The target is a ribosomal-protein-alanine N-acetyltransferase from a Deltaproteobacteria bacterium. The site of interest spreads across several strands and the helices and loops around them, mixing aromatic and aliphatic side chains with charged ones.

The target's sequence: MAEMDREIGKIVQLRQFQLNDLEQVLMIERQSFRTPWSREMFLKELELDFAYNRVAELKNDKGIAGYIFCWLVLTEATVLSLAVREDLRRQGLALYILETAFDDFKHKGIKEVWLEVRQTNVPARALYTRLGFEQVGIRPKYYYDSNEDAIVMRKALE

The starting design, a helical minibinder of 63 residues: MSEYEEIALEVRRRFPNLPPPLRYEAAVALEEPKTLEDVEAASDEEIREAAERHRRYLRSSRV

However plausible they look, all the structures and binding effects here are computed predictions, not measurements. The starting design has no reliably predicted position on the target. It is our first parent, meaning the best design so far, from which each variant is made and against which it is judged. Replacements are always in the binder.

What is your best estimate: does P21->M, in helix 2, strengthen, weaken or preserve binding? It preserves it, by this prediction. Neither the proline nor the methionine version can be placed reliably on the target, so there are no contacts to compare. The parent stays.

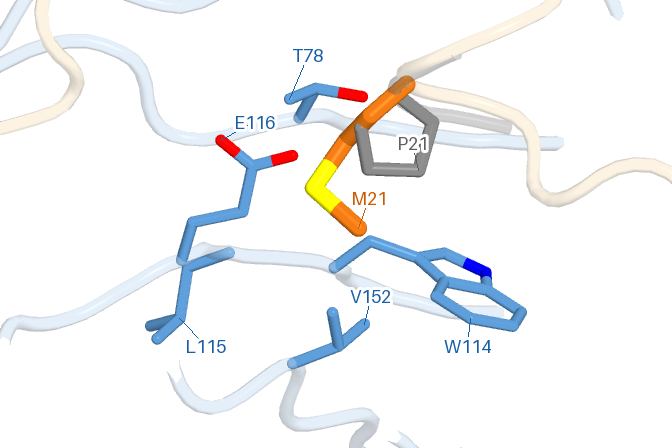
P21->M, with the old side chain gray, the new one orange, and target residues including T78, W114 and E116 blue. Dashes in these pictures mark polar contacts in a single prediction; the text follows the consensus of the predictions, so the two can differ.

Do Y4->E, P19->A and R62->Q together strengthen predicted binding? No, it gets weaker. These replacements alter helix 1 and two loop positions, but with the binder's placement still uncertain, contacts cannot explain the loss. We discard them.

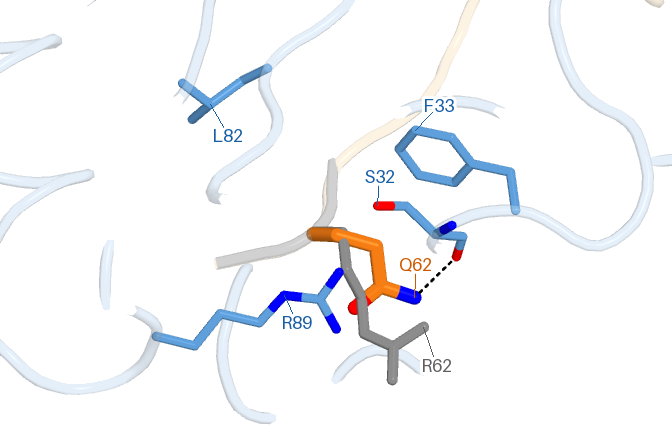
R62->Q with target residues S32, F33, L82 and R89.

Should a variant with L22->I in helix 2 and S61->F in the tail be expected to bind worse than the parent? Yes, it is predicted to be worse. Again no dependable arrangement emerges to tell us why, and we keep neither replacement.

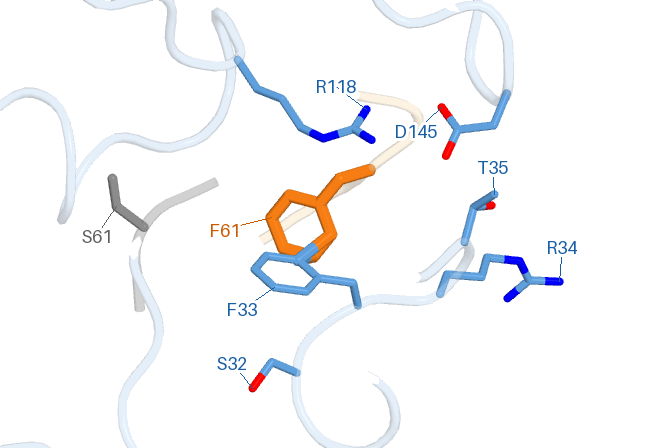
S61->F, with the old binder overlaid on the new arrangement, and target residues including F33, T35 and R118.

Would you estimate that L9->V with R55->K strengthens, weakens or preserves binding? The pair preserves it, by this estimate. The binder does now take up a definite position, with V9 of helix 1 against the target's L74 and K55 of helix 4 against the target's Y142. A clearer placement need not mean a better design, and the parent stands.

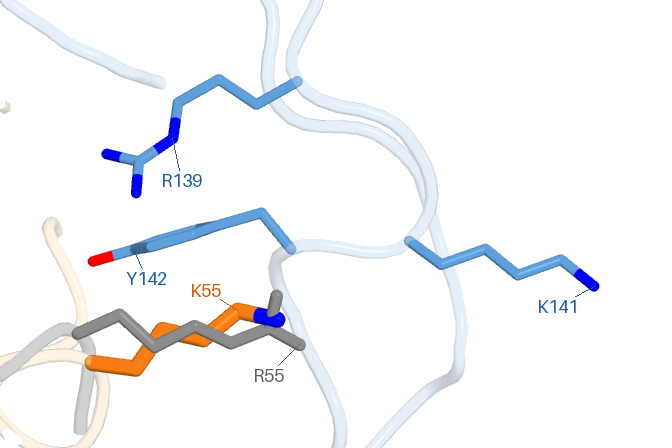
R55->K with target residues R139, K141 and Y142.

Do Y4->I, R56->I and S60->V strengthen modelled binding? No, it stays about the same, so they are dropped. I4 rests on the target's F50, and I56 grazes its M41. In the tail, V60 meets the target's F33 and forms backbone-to-backbone hydrogen bonds with its L80 and L82.

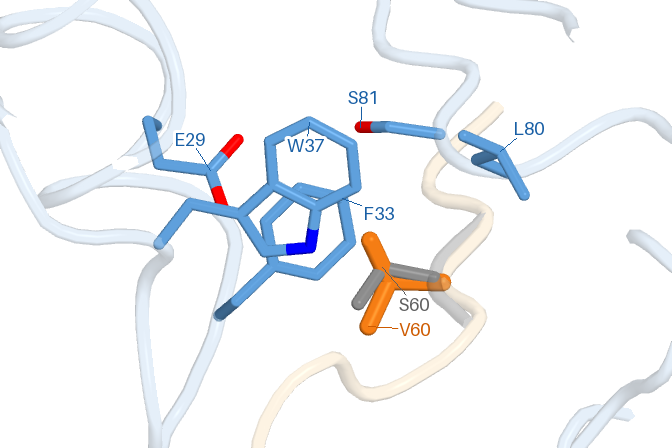
S60->V with target residues including F33, W37 and L80.

Should we expect Y57->R, R59->G and S61->T to make binding worse? No, it is predicted to be about the same. R57 forms a salt bridge with the target's E45, G59 bonds to the backbone of its L80, and T61 makes hydrogen bonds with its N121 and Y128. These attractive contacts bring no clear gain, and we keep the parent.

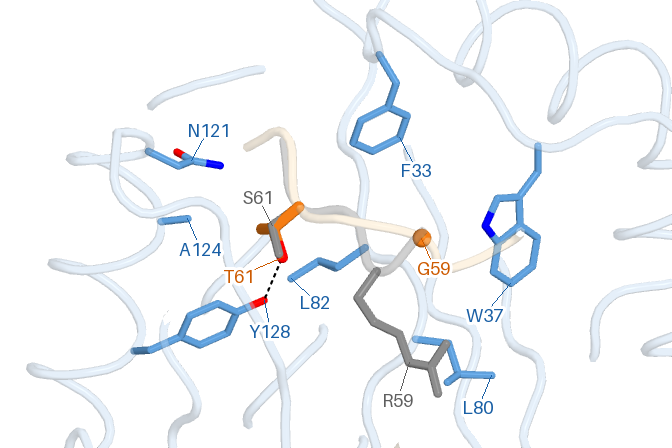
S61->T and R59->G with target residues including L80, N121 and Y128.

What would you predict for Y4->F, V28->A and S60->G: stronger, weaker or unchanged binding? Roughly unchanged, by this estimate. F4 lies against the target's F50 and V73, and A28 in helix 2 just reaches its W71. G60 bonds to the target's L80 and L82 as valine did, since backbone pairing needs no side chain. The variant is set aside.

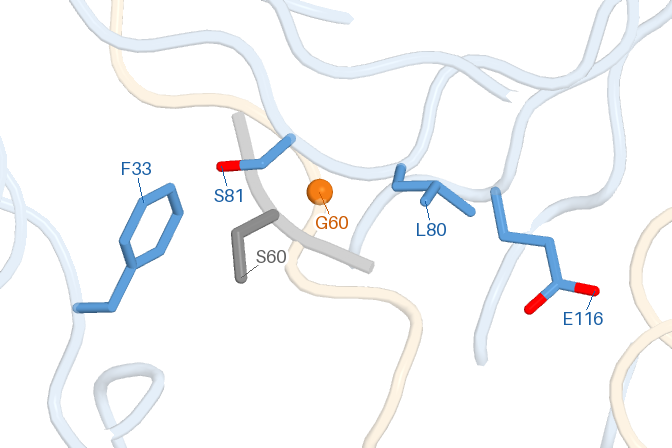
S60->G with target residues F33, L80, S81 and E116.

Do Y57->N, L58->K and S61->E strengthen predicted binding? No, it weakens, and the parent remains. Removing two large, mostly nonpolar side chains from the end of helix 4 may be costly, but without a trustworthy placement that is a guess.

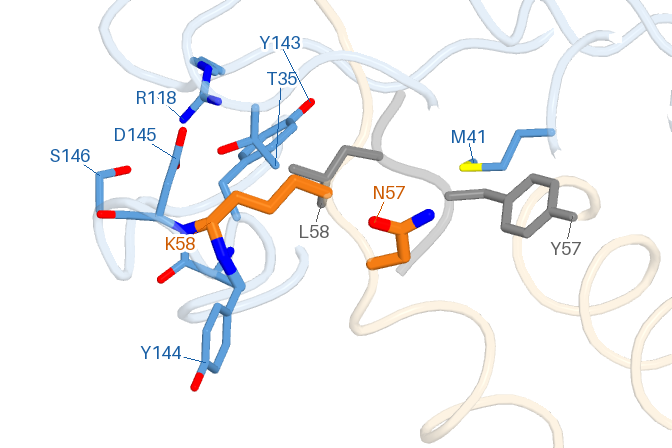
L58->K and Y57->N with target residues including M41, Y143 and Y144.

Would you expect Y4->F with P21->S to bind worse than the parent? No, it is predicted to bind better, and it becomes the parent. The binder now has a defined position, with F4 on the target's hydrophobic F50 and V73, and S21 hydrogen-bonded to its E116. Serine offers a hydroxyl that proline and methionine lack, which may explain why this pair helps when the earlier F4 variant does not. The accompanying replacements differ, though, so neither earns sole credit.

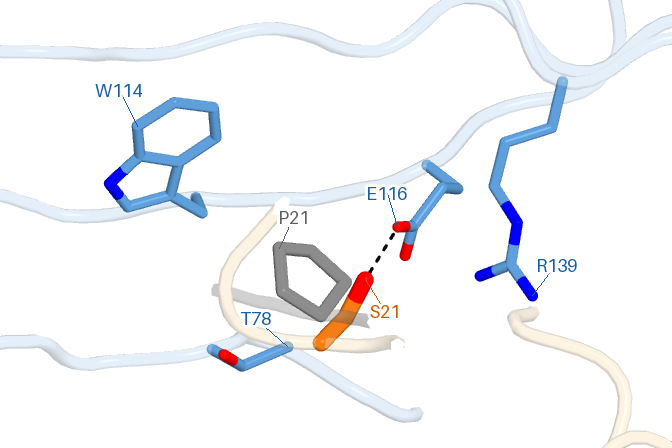
P21->S with target residues T78, W114, E116 and R139.

By your estimate, does E5->D in helix 1 strengthen, weaken or preserve binding? The prediction is that it preserves it. Both acids touch the target's L74, so the extra carbon of glutamate seems to matter little. The parent keeps E5.

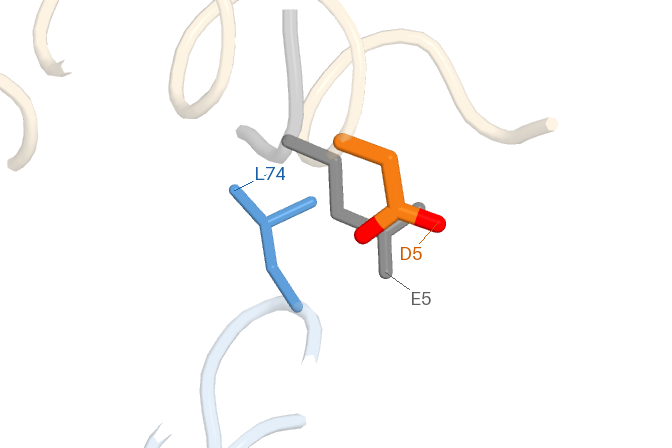
E5->D with target residue L74.

Do P20->S, R56->Q and R62->F strengthen computed binding? No, it gets weaker, and the binder loses its reliable placement. In the parent, P20 sits on the target's E76 and W114, R56 on its Y144, and R62 on its S32 and F33, with backbone bonds to its L82 and V84. Disturbing any of these could be responsible. We reject the set.

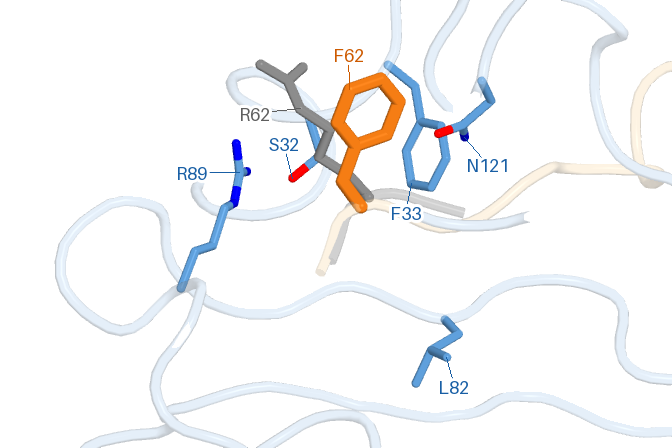
R62->F with target residues including S32, F33 and R89.

Should E40->K, H54->M and S60->G be expected to hurt binding? No, the variant is predicted to bind better, and we carry all three forward. Position 40, in helix 3, has no lasting target contact either way, and M54 gives up histidine's light touch on the target's W71. G60 loses serine's contact with the target's F33 but keeps the backbone bonds. Elsewhere, the binder's R12 gains a salt bridge to the target's E76, while the binder's E25 loses one to the target's R139. No single contact clearly explains the gain.

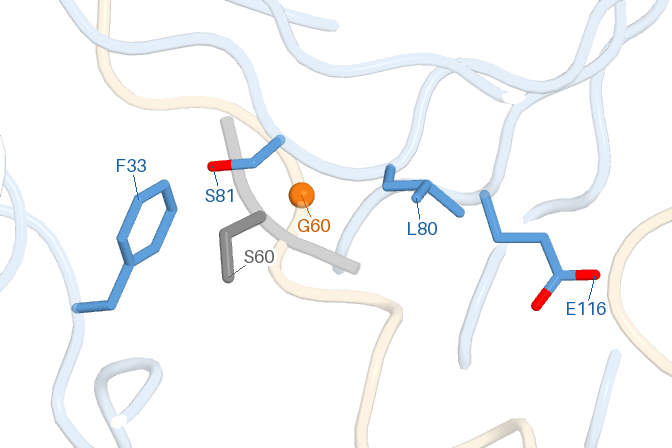
S60->G with the target's F33, L80, S81 and E116.

What is your estimate for E5->D, E25->N and V63->A: do they strengthen, weaken or preserve binding? They strengthen it, by this prediction, and give us a new parent. The binder shifts on the target. Its terminal V63 lay among target residues including L82, A94 and L127, whereas A63 settles against V79, L115 and Y128, where a smaller side chain may fit better. Position 25 trades a faint contact with the target's V73 for one with its W71. D5 stays on the target's L74 and was neutral alone, which points toward the other two replacements.

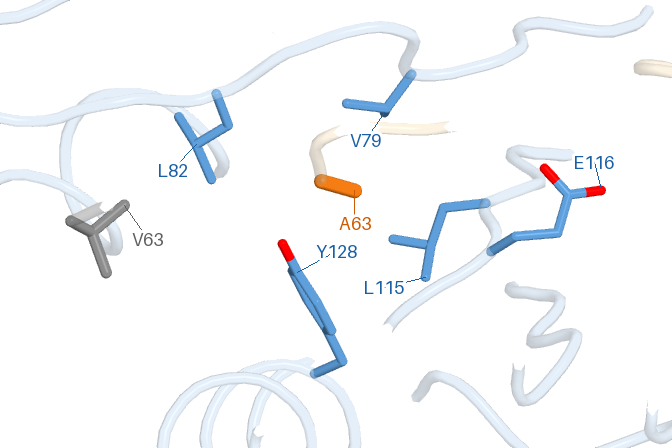
V63->A, with the old binder overlaid on the new arrangement, and target residues including V79, L115 and Y128.

Do L22->D and Y24->A, both in helix 2, strengthen predicted binding? Yes, they do, and both are kept. Leucine merely leaned on the target's R139, while aspartate answers its positive charge with a salt bridge. Alanine gives up tyrosine's contacts with the target's L74 and E76 but still meets its V73, and the binder's S21 now reaches the target's T78. Charge pairing and a closer fit are both plausible causes.

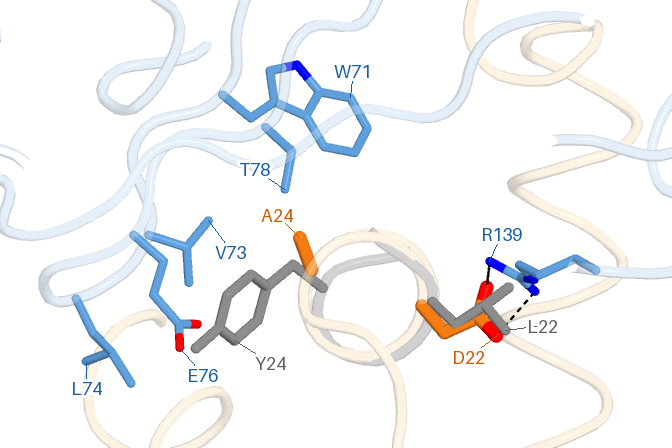
Y24->A and L22->D with target residues including V73, E76 and R139.

Would you expect the variant with F4->Q, S21->A and R55->A to bind worse than the parent? Yes, it is predicted to be far worse, and we drop it. F4 covered the target's F50 and V73, S21 hydrogen-bonded to its E116 and R139, and R55 engaged its Y142 and Y144. With side chains on three helices changed together, no dependable placement survives, and we cannot apportion the blame.

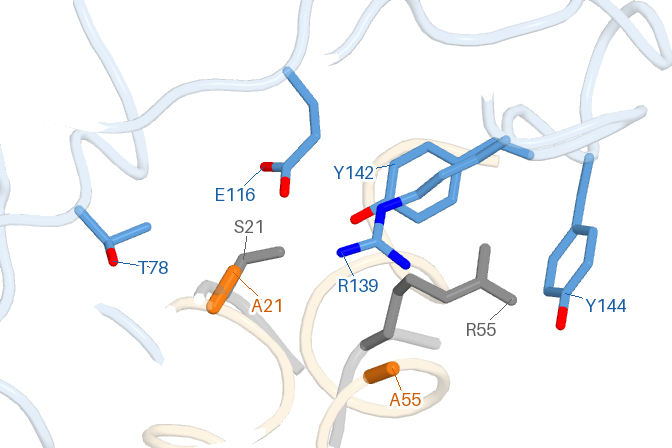
S21->A and R55->A with target residues including E116, R139 and Y142.

Do you estimate that R23->K, A24->S and Y57->F strengthen, weaken or preserve binding? They weaken it greatly, by this estimate, so the parent stays. K23 loses arginine's salt bridge to the target's E76, while S24 still meets its V73 and F57 its M41. The binder's P20 and S21 also lose contact with the target's E76 and T78, respectively. Lysine may lack the reach or geometry needed here, though the other replacements could contribute.

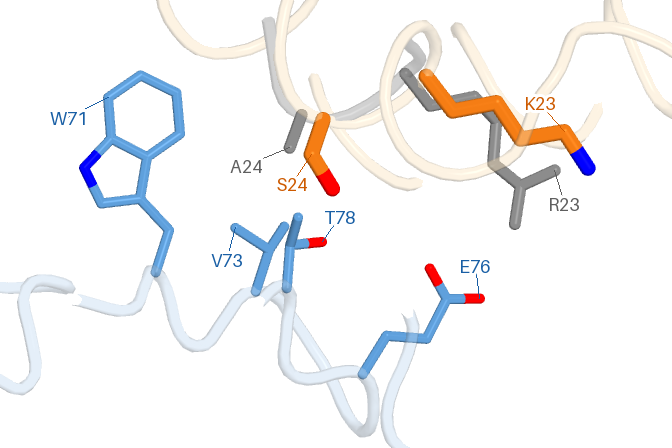
A24->S and R23->K with target residues W71, V73, E76 and T78.

Does V28->A by itself strengthen modelled binding? Yes, it strengthens it, and we keep it. This time the credit is clear, although both side chains touch the target's F50 and W71. Perhaps alanine lets helix 2 sit more comfortably against those large rings. The same replacement brought no gain in an earlier combination, so its value appears to depend on context.

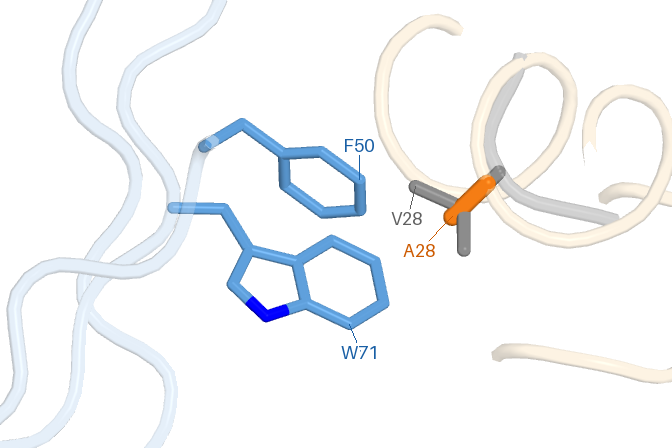
V28->A with target residues F50 and W71.

Should we expect worse binding from A24->K, R59->H and R62->K? Yes, the prediction is far worse, and we reject them. Yet most contacts survive. H59 still touches the target's T35 and M41, and K62 keeps the salt bridge to its E29, losing a hydrogen bond to its S81. K24 spreads beyond the target's V73 onto W71 and T78, and the binder's S21 loses its own contact with T78. Crowding is possible, but the contacts do not fully explain so large a drop.

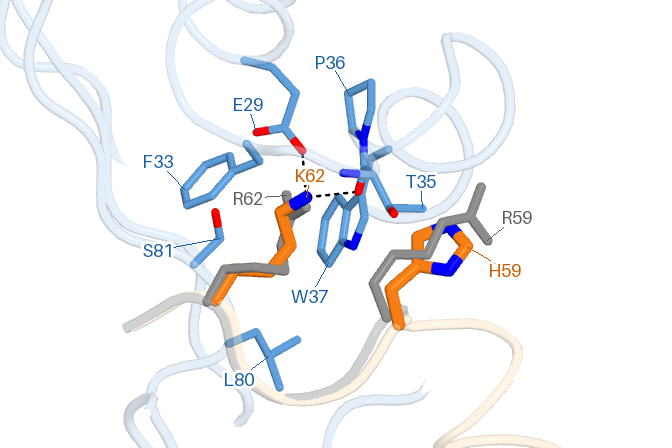
R62->K and R59->H with target residues including E29, T35 and S81.

What is your best estimate for E31->L, K34->F and R48->L: stronger, weaker or unchanged binding? Stronger, by this prediction, and all three are kept. None of the original charged residues steadily touches the target. Afterward, L31 in a loop only brushes the target's F50, while F34 and helix 4's L48 still make no lasting contact. The interface offers little explanation for this gain.

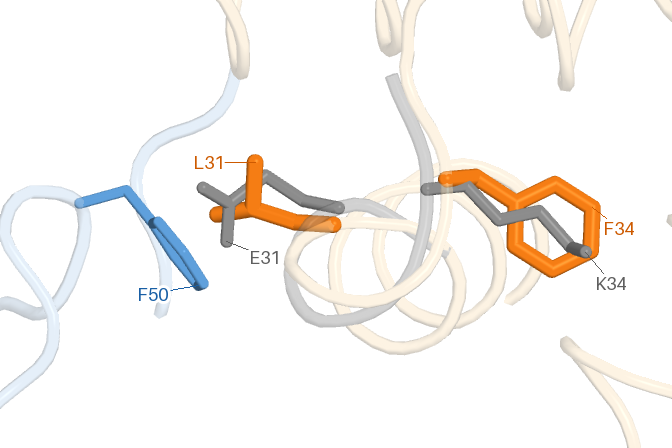
E31->L and K34->F with target residue F50.

That variant is the best overall, with a confidently modelled interface and predicted binding far better than that of the starting design.

Its sequence: MSEFDEIALEVRRRFPNLPPSDRANAAAALLEPFTLEDVKAASDEEILEAAERMRRYLRGSRA

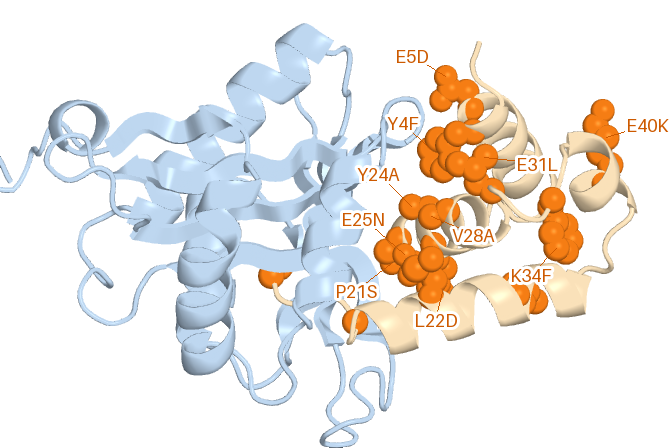
The final complex, with the target pale blue, the binder pale orange, and side chains that differ from the start as orange spheres.

So what does this target want from a binder? The predictions favor nonpolar cover for its F50, W71, V73 and L74. The binder supplies this with F4, A8 and L9 on helix 1 and the small A24 and A28 on helix 2. Beside that patch, they favor matched polar partners: the binder's S21 hydroxyl for the target's E116 and R139, an acid at binder position 22 for that same R139, and arginine at binder position 23 for the target's E76.

Further along the binder, R55 and R56 lie against the target's Y142 and Y144, while Y57 and L58 cover its M41, W37 and W71. The favored tail pairs its backbone with the target's, offers R62 to the target's E29 and S81, and ends with a small alanine against the target's V79, L115 and Y128.

The predictions argue against stripping the binder's F4, S21 and R55 together, and against combinations that put serine or lysine at position 24 or replace the arginines at 23 or 62, even with lysine. Most of these preferences come from grouped replacements, so they are firmer for the combinations than for any single residue.